A phenylalanine on a loop of the muscle fatty acid-binding protein from Elateroidea marked this site, together with a largely hydrophobic helix face and several strands. The binder was a 75-residue minibinder with three helices.

Target sequence: MALDAFLGKKYKLESSENFDEYLKAIGVNIMLRKVANTASPVVELTKSGDQYTISSVTTFRTIVVSFKDGVEFETDTVDGRKVKSTITVDGTTLHEVQKDASGKEHTIDRLFSENEIKMVLKYDDIVCIRIYKSQ

Starting binder: GEEEERERNLFRAVKSTVRELEEERRNGEIDFDEEDEEDLDEYARILRADLGDPENQERFLRLMSRLMNVLSLIQ

This is the structural model for those sequences.
């Protein structure tokens, strides 16, 4: 319920730290990393019933992910394979765990506040931090 | 519509990025590792190919699909 305070708010990417290193570690080639680094997404969280939707709008595409708190769903990896993802709501934080076919995990935490979303991506020993500011 | 315009924006960004990377490699401005060099060559070849040929069009669509997957990791 605390997270509901931020539904419908739009947050625009302001900064990234270690994003190139993160993308390289998960297997993204240099061309795709450069294009991805030029994206400046605007993110919005909405809810309908018990279903959350994260929308990310860029000049290239609108990307939408829908989930229920704690319910596993399928999503795509960089190379187009399906992986299992679970997003849980903990106060004002969305905690995401993705497992690939080998069982290797990476995590994505989204910490919501009135002024910002702090996104923390972890894979192996790499920690990537992306800050979105409210519009 | 809007999706077609965004796809055109994406295509332009990819082409521009490959051209910039090729120039930086020629000028020695970036320290490329072997994996990055091989990837750059492959994508440059795909983007220069005649997209009227169905095989080249398929390779191009696979490239765009991989980019979309990368973009979904950043939300």

All structures and outcomes here were computed, and none was confirmed by experiment. At the start, binder helix 1 lay against the target's Phe60 and its helical residues Ile30, Met31, Lys34 and Val35. Helix 2 reached target Asn29 and Met31, while helix 3 ran past Leu32 toward Thr77 and Phe19. Each mutant was built on and compared with the reference, the best design up to that point.

The first mutant combined A13L, E35Y and S72R. Binder Ala13 rested on target Phe60, Glu35 sat in a loop without a lasting partner, and Ser72 grazed target Ile63. The mutant was predicted to bind better and became the reference. Leu13 now spanned target Val35, Thr38 and Phe60, Arg72 lay against target Ile63 and Val65, and Tyr35 remained unengaged. The longer side chains at 13 and 72 probably buried more surface, though neither was tested alone.

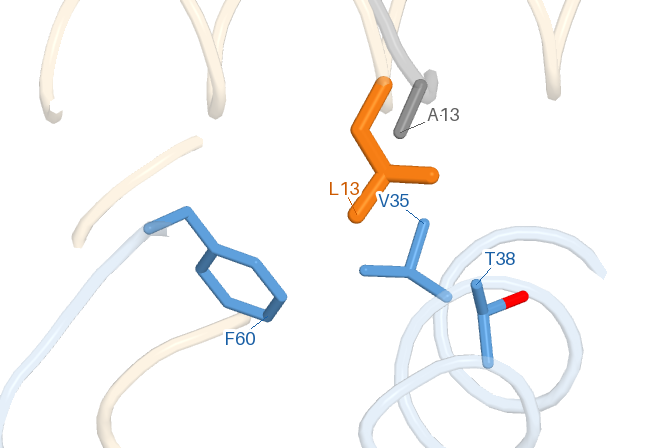
A13L, with the old side chain in gray, the new one in orange, and target Val35, Thr38 and Phe60 in blue. The close-ups each come from a single predicted structure, whose polar contacts are dashed; the text counts only contacts that most of the models share.

E7I, L10Y and L21Y all fell in helix 1, where Glu7 skimmed target Arg61, Leu10 met target Phe60, and Leu21 nestled among target Ile30, Met31 and Lys34. Computed binding dropped sharply, and the binder could not be placed reliably. One or both tyrosines may have been too bulky for sites that suited leucine.

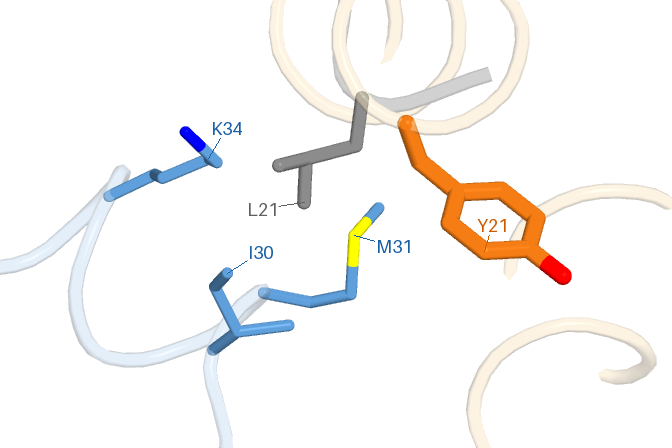
L21Y beside target Ile30, Met31 and Lys34.

Y43F removed the hydroxyl from a helix 2 tyrosine that hydrogen-bonded to target Asn29 and leaned on Met31. This mutant ranked higher and was carried forward. Phe43 kept the methionine contact, and binder Glu34 gained a salt bridge to target Arg33. The hydrogen bond was apparently dispensable, and a plain ring may have better suited the nonpolar methionine.

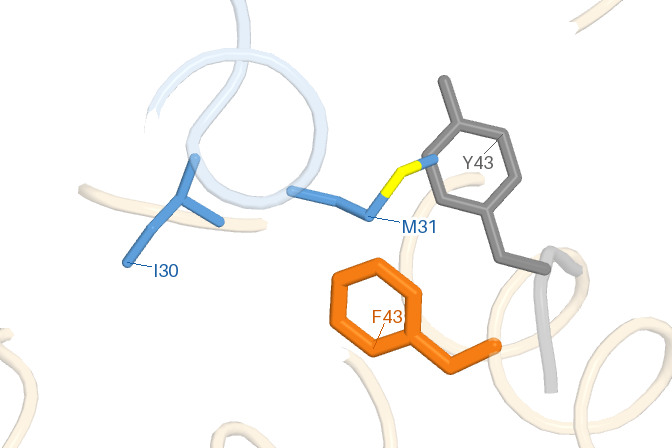
Y43F with target Ile30 and Met31.

L67N put a small amide in helix 3, replacing a leucine that touched target Val35, Ala36 and Phe60. It was predicted to bind far more weakly, and no dependable arrangement of the complex emerged. The leucine probably filled a hydrophobic gap between the target's helix and loop, a poor setting for asparagine.

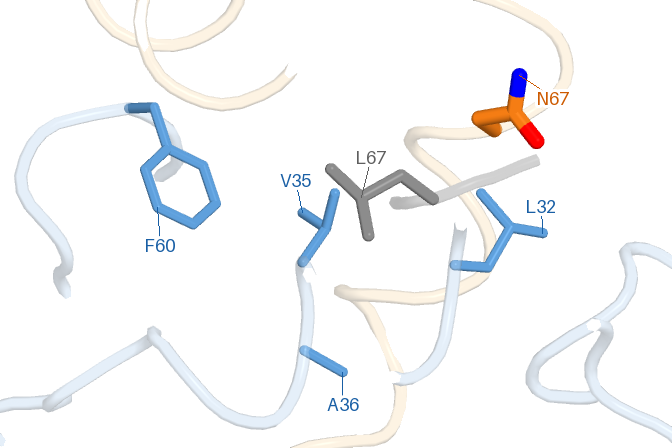
L67N amid target Leu32, Val35, Ala36 and Phe60.

I30M, E34M and R72Y came together. The binder's loop residue Ile30 touched the target's own Ile30, Glu34 formed salt bridges with target Lys24 and Arg33, and Arg72 lay on target Ile63. The mutant ranked far lower, with its position on the target uncertain. Methionine could not have kept those charge pairs, a plausible cost, although any of the three mutations could have been responsible.

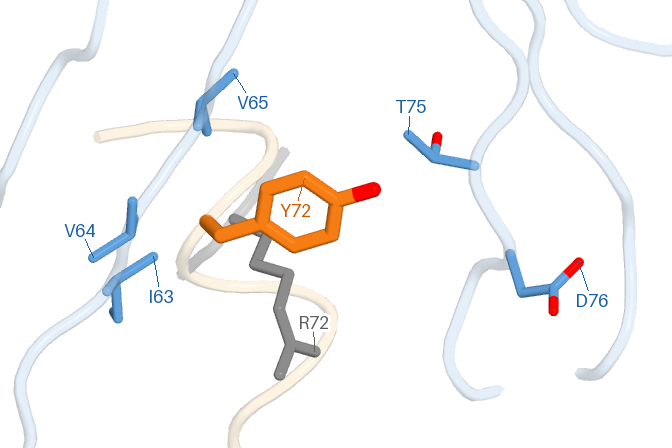
R72Y near target Ile63, Val65 and Asp76.

T17I replaced a helix 1 threonine lying against target Lys34 and Val35. It was predicted to destabilize the complex greatly. Ile17 kept both neighbors and added target Met31, but binder Leu63 lost that methionine and binder Glu34 lost its bridge to target Arg33. The extra bulk may have gained local packing at the expense of the wider fit.

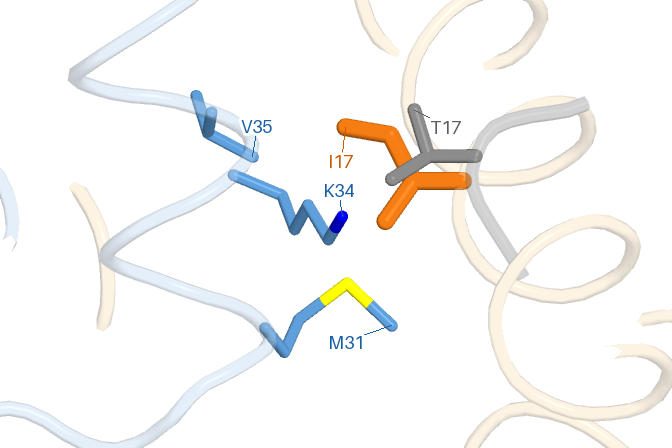
T17I against target Met31, Lys34 and Val35.

N69H changed a helix 3 asparagine that touched target Asp76 and Thr77 and hydrogen-bonded to the latter's backbone. Computed binding fell steeply. His69 still touched the threonine but made no such bond, and binder Leu67 parted from target Ala36 and Phe60. The compact amide seemed to help hold this helix in register.

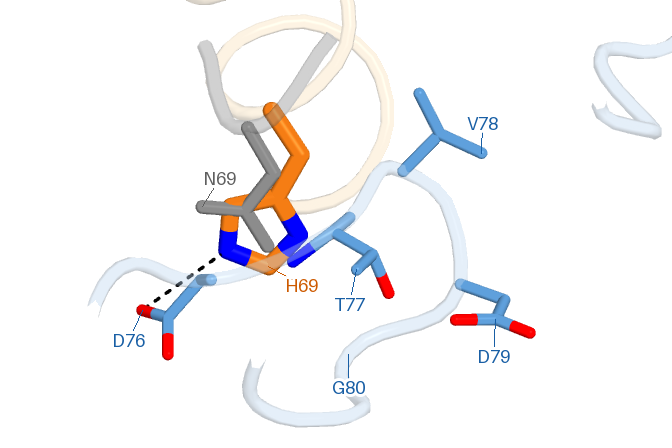
N69H alongside target Asp76, Thr77 and Val78.

L21D introduced a carboxylate where the binder's leucine met target Ile30, Met31 and Lys34. The mutant was predicted to bind much worse and had no well-defined placement. Burying a charge against isoleucine and methionine presumably cost more than the nearby lysine could repay.

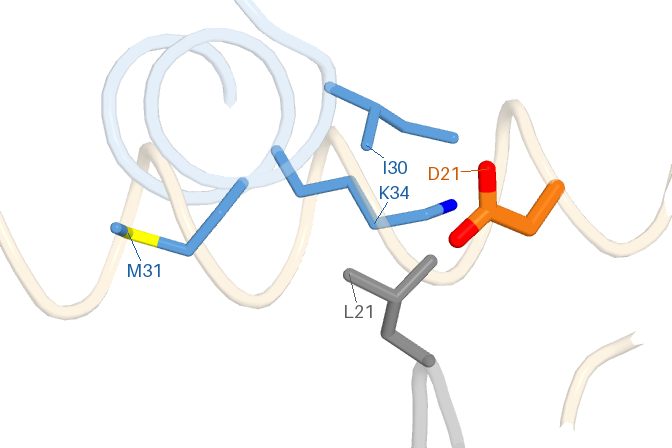
L21D with target Ile30, Met31 and Lys34.

L10V, E34V and V70W altered three parts of the binder: Leu10 on target Phe60, Glu34 paired with target Lys24 and Arg33, and Val70 against target Val28 and Val78. The combination ranked far lower and gave no trustworthy structure of the complex. Crowding by tryptophan and loss of the acidic charge were both possible causes, but their effects could not be separated.

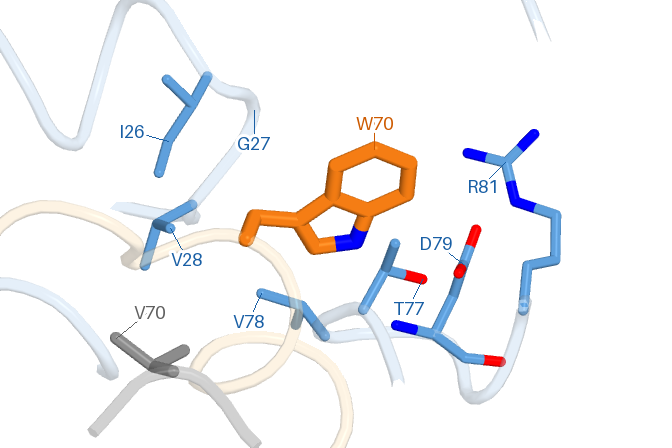
V70W near target Val28, Thr77 and Val78.

R6Q, K15R and S65A involved binder Arg6, which brushed target Phe60 and Arg61, and two residues with no persistent contact. Computed binding was essentially unchanged, and the reference stayed. Gln6 only grazed the phenylalanine, while Arg15 and Ala65 found no partner, as might be expected of peripheral positions.

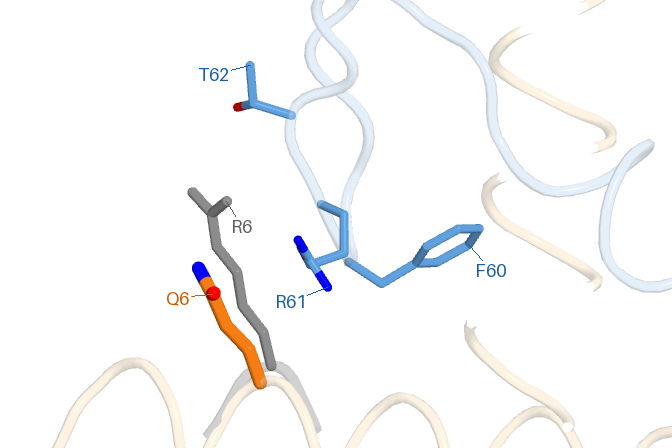
R6Q beside target Phe60, Arg61 and Thr62.

L67Q placed glutamine where the binder's leucine bridged target Val35, Ala36 and Phe60. It was predicted to bind far more weakly, and its contacts could not be assigned with confidence. Since the longer amide fared like asparagine, polarity seemed a likelier problem than reach.

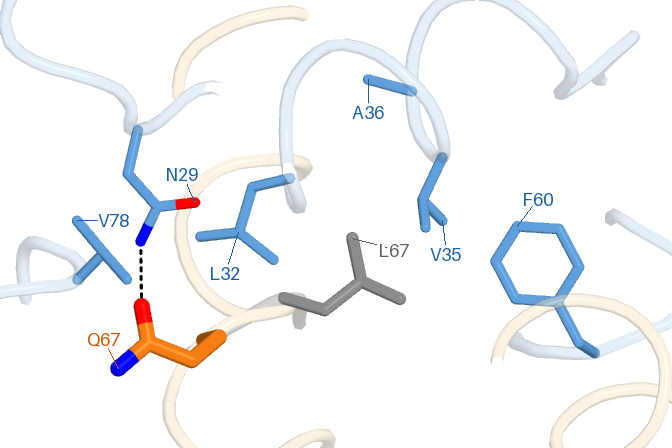
L67Q among target Leu32, Val35, Ala36 and Phe60.

L63N exchanged the helix 3 leucine that rested on target Met31. The mutant ranked lower. Asn63 made no steady contact, and binder Glu34 lost both salt bridges. The methionine apparently favored a nonpolar neighbor here, though the penalty was milder than at binder position 67.

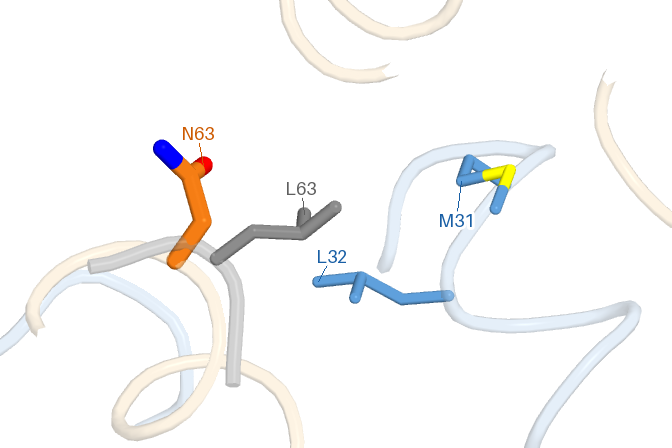
L63N with target Met31 and Leu32.

M64V shortened a helix 3 methionine that only just reached target Arg61. It was predicted to bind more tightly and became the reference. Val64 touched the arginine just as lightly, so the contacts did not explain the gain.

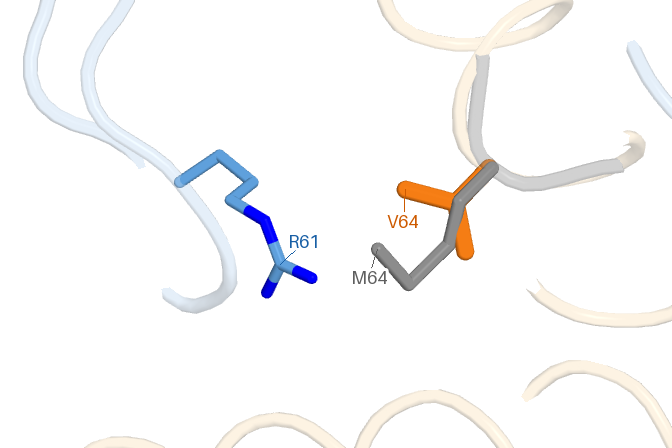
M64V near target Arg61.

L67N was then made in the Val64 background, where Leu67 still contacted target Val35, Ala36 and Phe60. Computed binding again went far down, leaving the binder's placement unresolved. The apparent need for a hydrophobic side chain there had persisted.

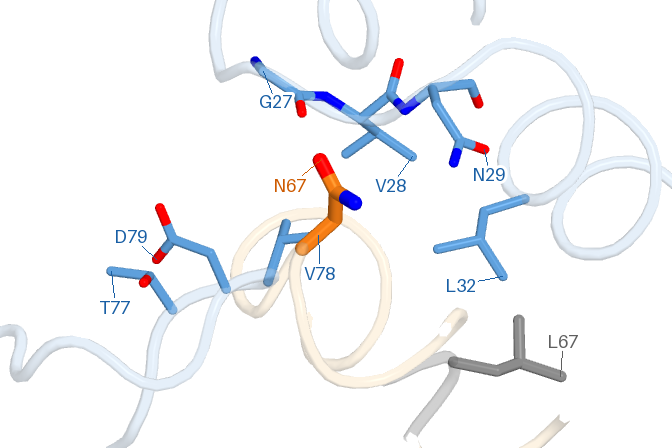
L67N with target Val28, Leu32 and Val78.

R6Q, T17I and L67N were combined, replacing Arg6 at the edge of target Phe60, Thr17 on target Lys34 and Val35, and Leu67 on target Val35, Ala36 and Phe60. The mutant ranked far lower, and the binder shifted. Gln6 hydrogen-bonded to target Thr62 and the Thr58 backbone, Ile17 added target Met31, and Asn67 touched only target Leu32. The new polar bonds seemingly could not offset two mutations that had each been costly alone.

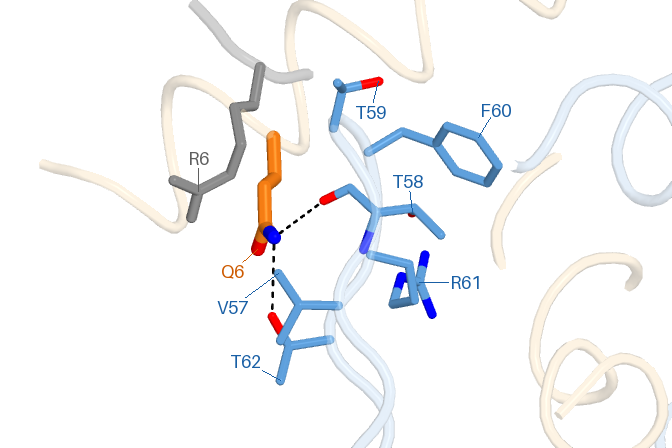
R6Q alongside target Thr58, Phe60 and Thr62.

In the mutant carrying R6Q, S16R and R66Q, the original Arg6 had skimmed target Phe60, Ser16 had lacked a partner, and Arg66 had lain on target Leu32. It was predicted to bind much worse. Gln6 again bonded to target Thr58 and Thr62, Arg16 brushed target Thr38, and Gln66 kept the leucine contact. Binder Ile30 and Glu34, however, both left the target's Ile30, perhaps loosening that edge, though no single mutation could be blamed.

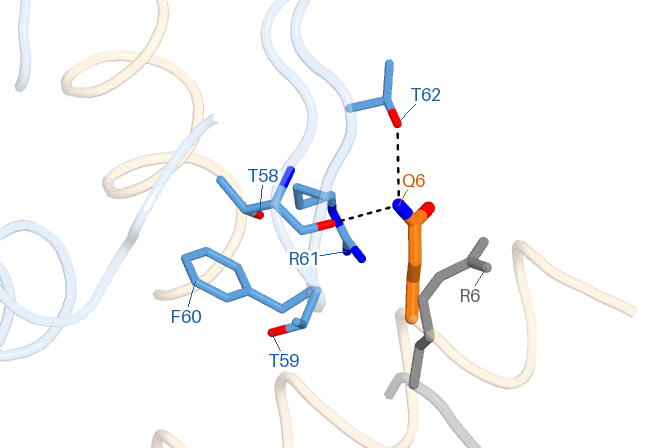
R6Q with target Thr58, Thr59, Phe60 and Thr62.

L21D was also made in the Val64 background, removing the leucine set against target Ile30, Met31 and Lys34. It was predicted to destabilize the complex severely, again with no reliable binding geometry. This reinforced the inference that the patch needed a nonpolar partner.

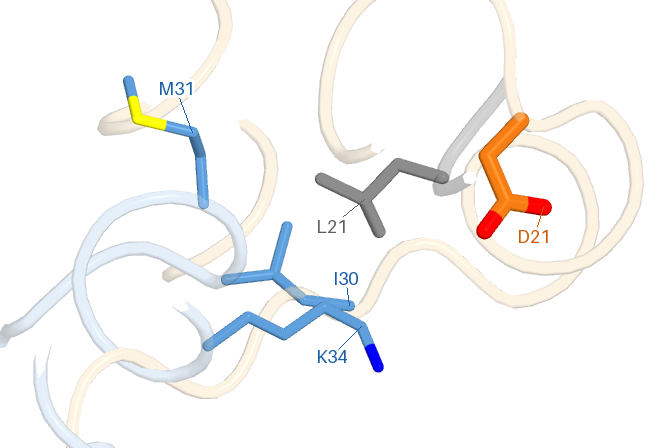
L21D beside target Ile30, Met31 and Lys34.

E42R reversed the charge of a helix 2 glutamate in glancing contact with target Asn29 and Met31. The mutant ranked far lower. Arg42 found no stable partner, and binder Leu67 traded target Ala36 and Phe60 for Leu32. Repulsion from the target helix's basic residues was conceivable, but the local contacts did not account for so large an effect.

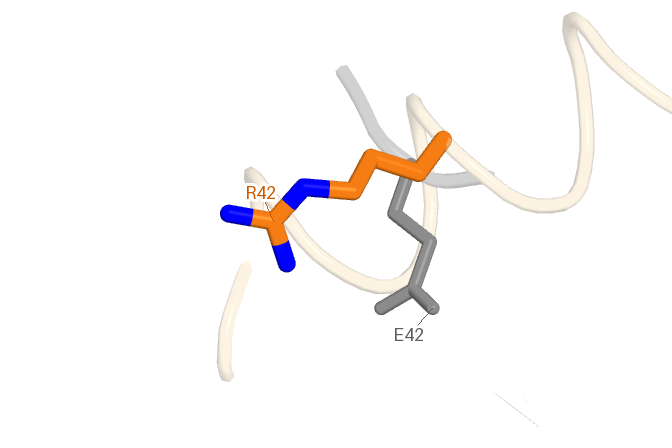
E42R, with no target residue close enough to be drawn.

The best design overall was the reference established by M64V, which also carried A13L, E35Y, S72R and Y43F. It ranked far above the starting binder, and its interface was modelled with confidence.

Final binder: GEEEERERNLFRLVKSTVRELEEERRNGEIDFDEYDEEDLDEFARILRADLGDPENQERFLRLVSRLMNVLRLIQ

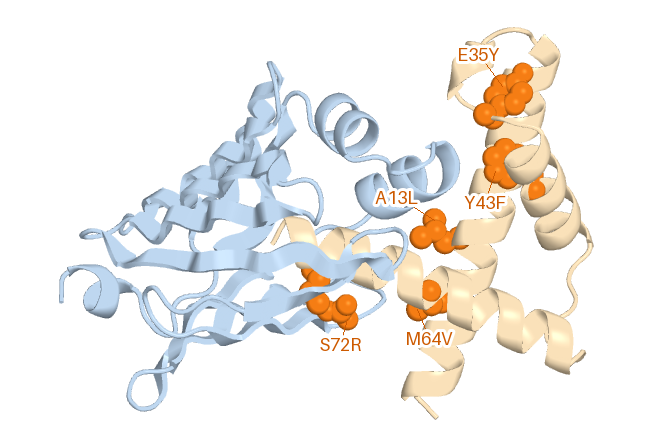
The final complex, with the target in pale blue, the binder in pale orange, and side chains that differ from the start as orange spheres.

The predictions favored a binder that covered the target's helix face and Phe60 with closely fitting nonpolar side chains. The clearest cases were binder Leu67 between target Val35, Ala36 and Phe60, and binder Leu21 on target Ile30 and Met31. Binder Leu63 and Phe43 suited that same methionine, while Leu10, Leu13 and Val70 supplied packing that was never tested in isolation. Valine was preferred to methionine at binder position 64, for no evident reason.

Among the binder's polar residues, the predictions favored a small threonine at 17, asparagine at 69 to bond with the target's Thr77 backbone, and probably glutamate at 34 facing target Lys24 and Arg33. They disfavored amides at 63 and 67, aspartate at 21, isoleucine at 17, histidine at 69 and arginine at 42, and added contacts at the rim did not make up for disturbing the hydrophobic center.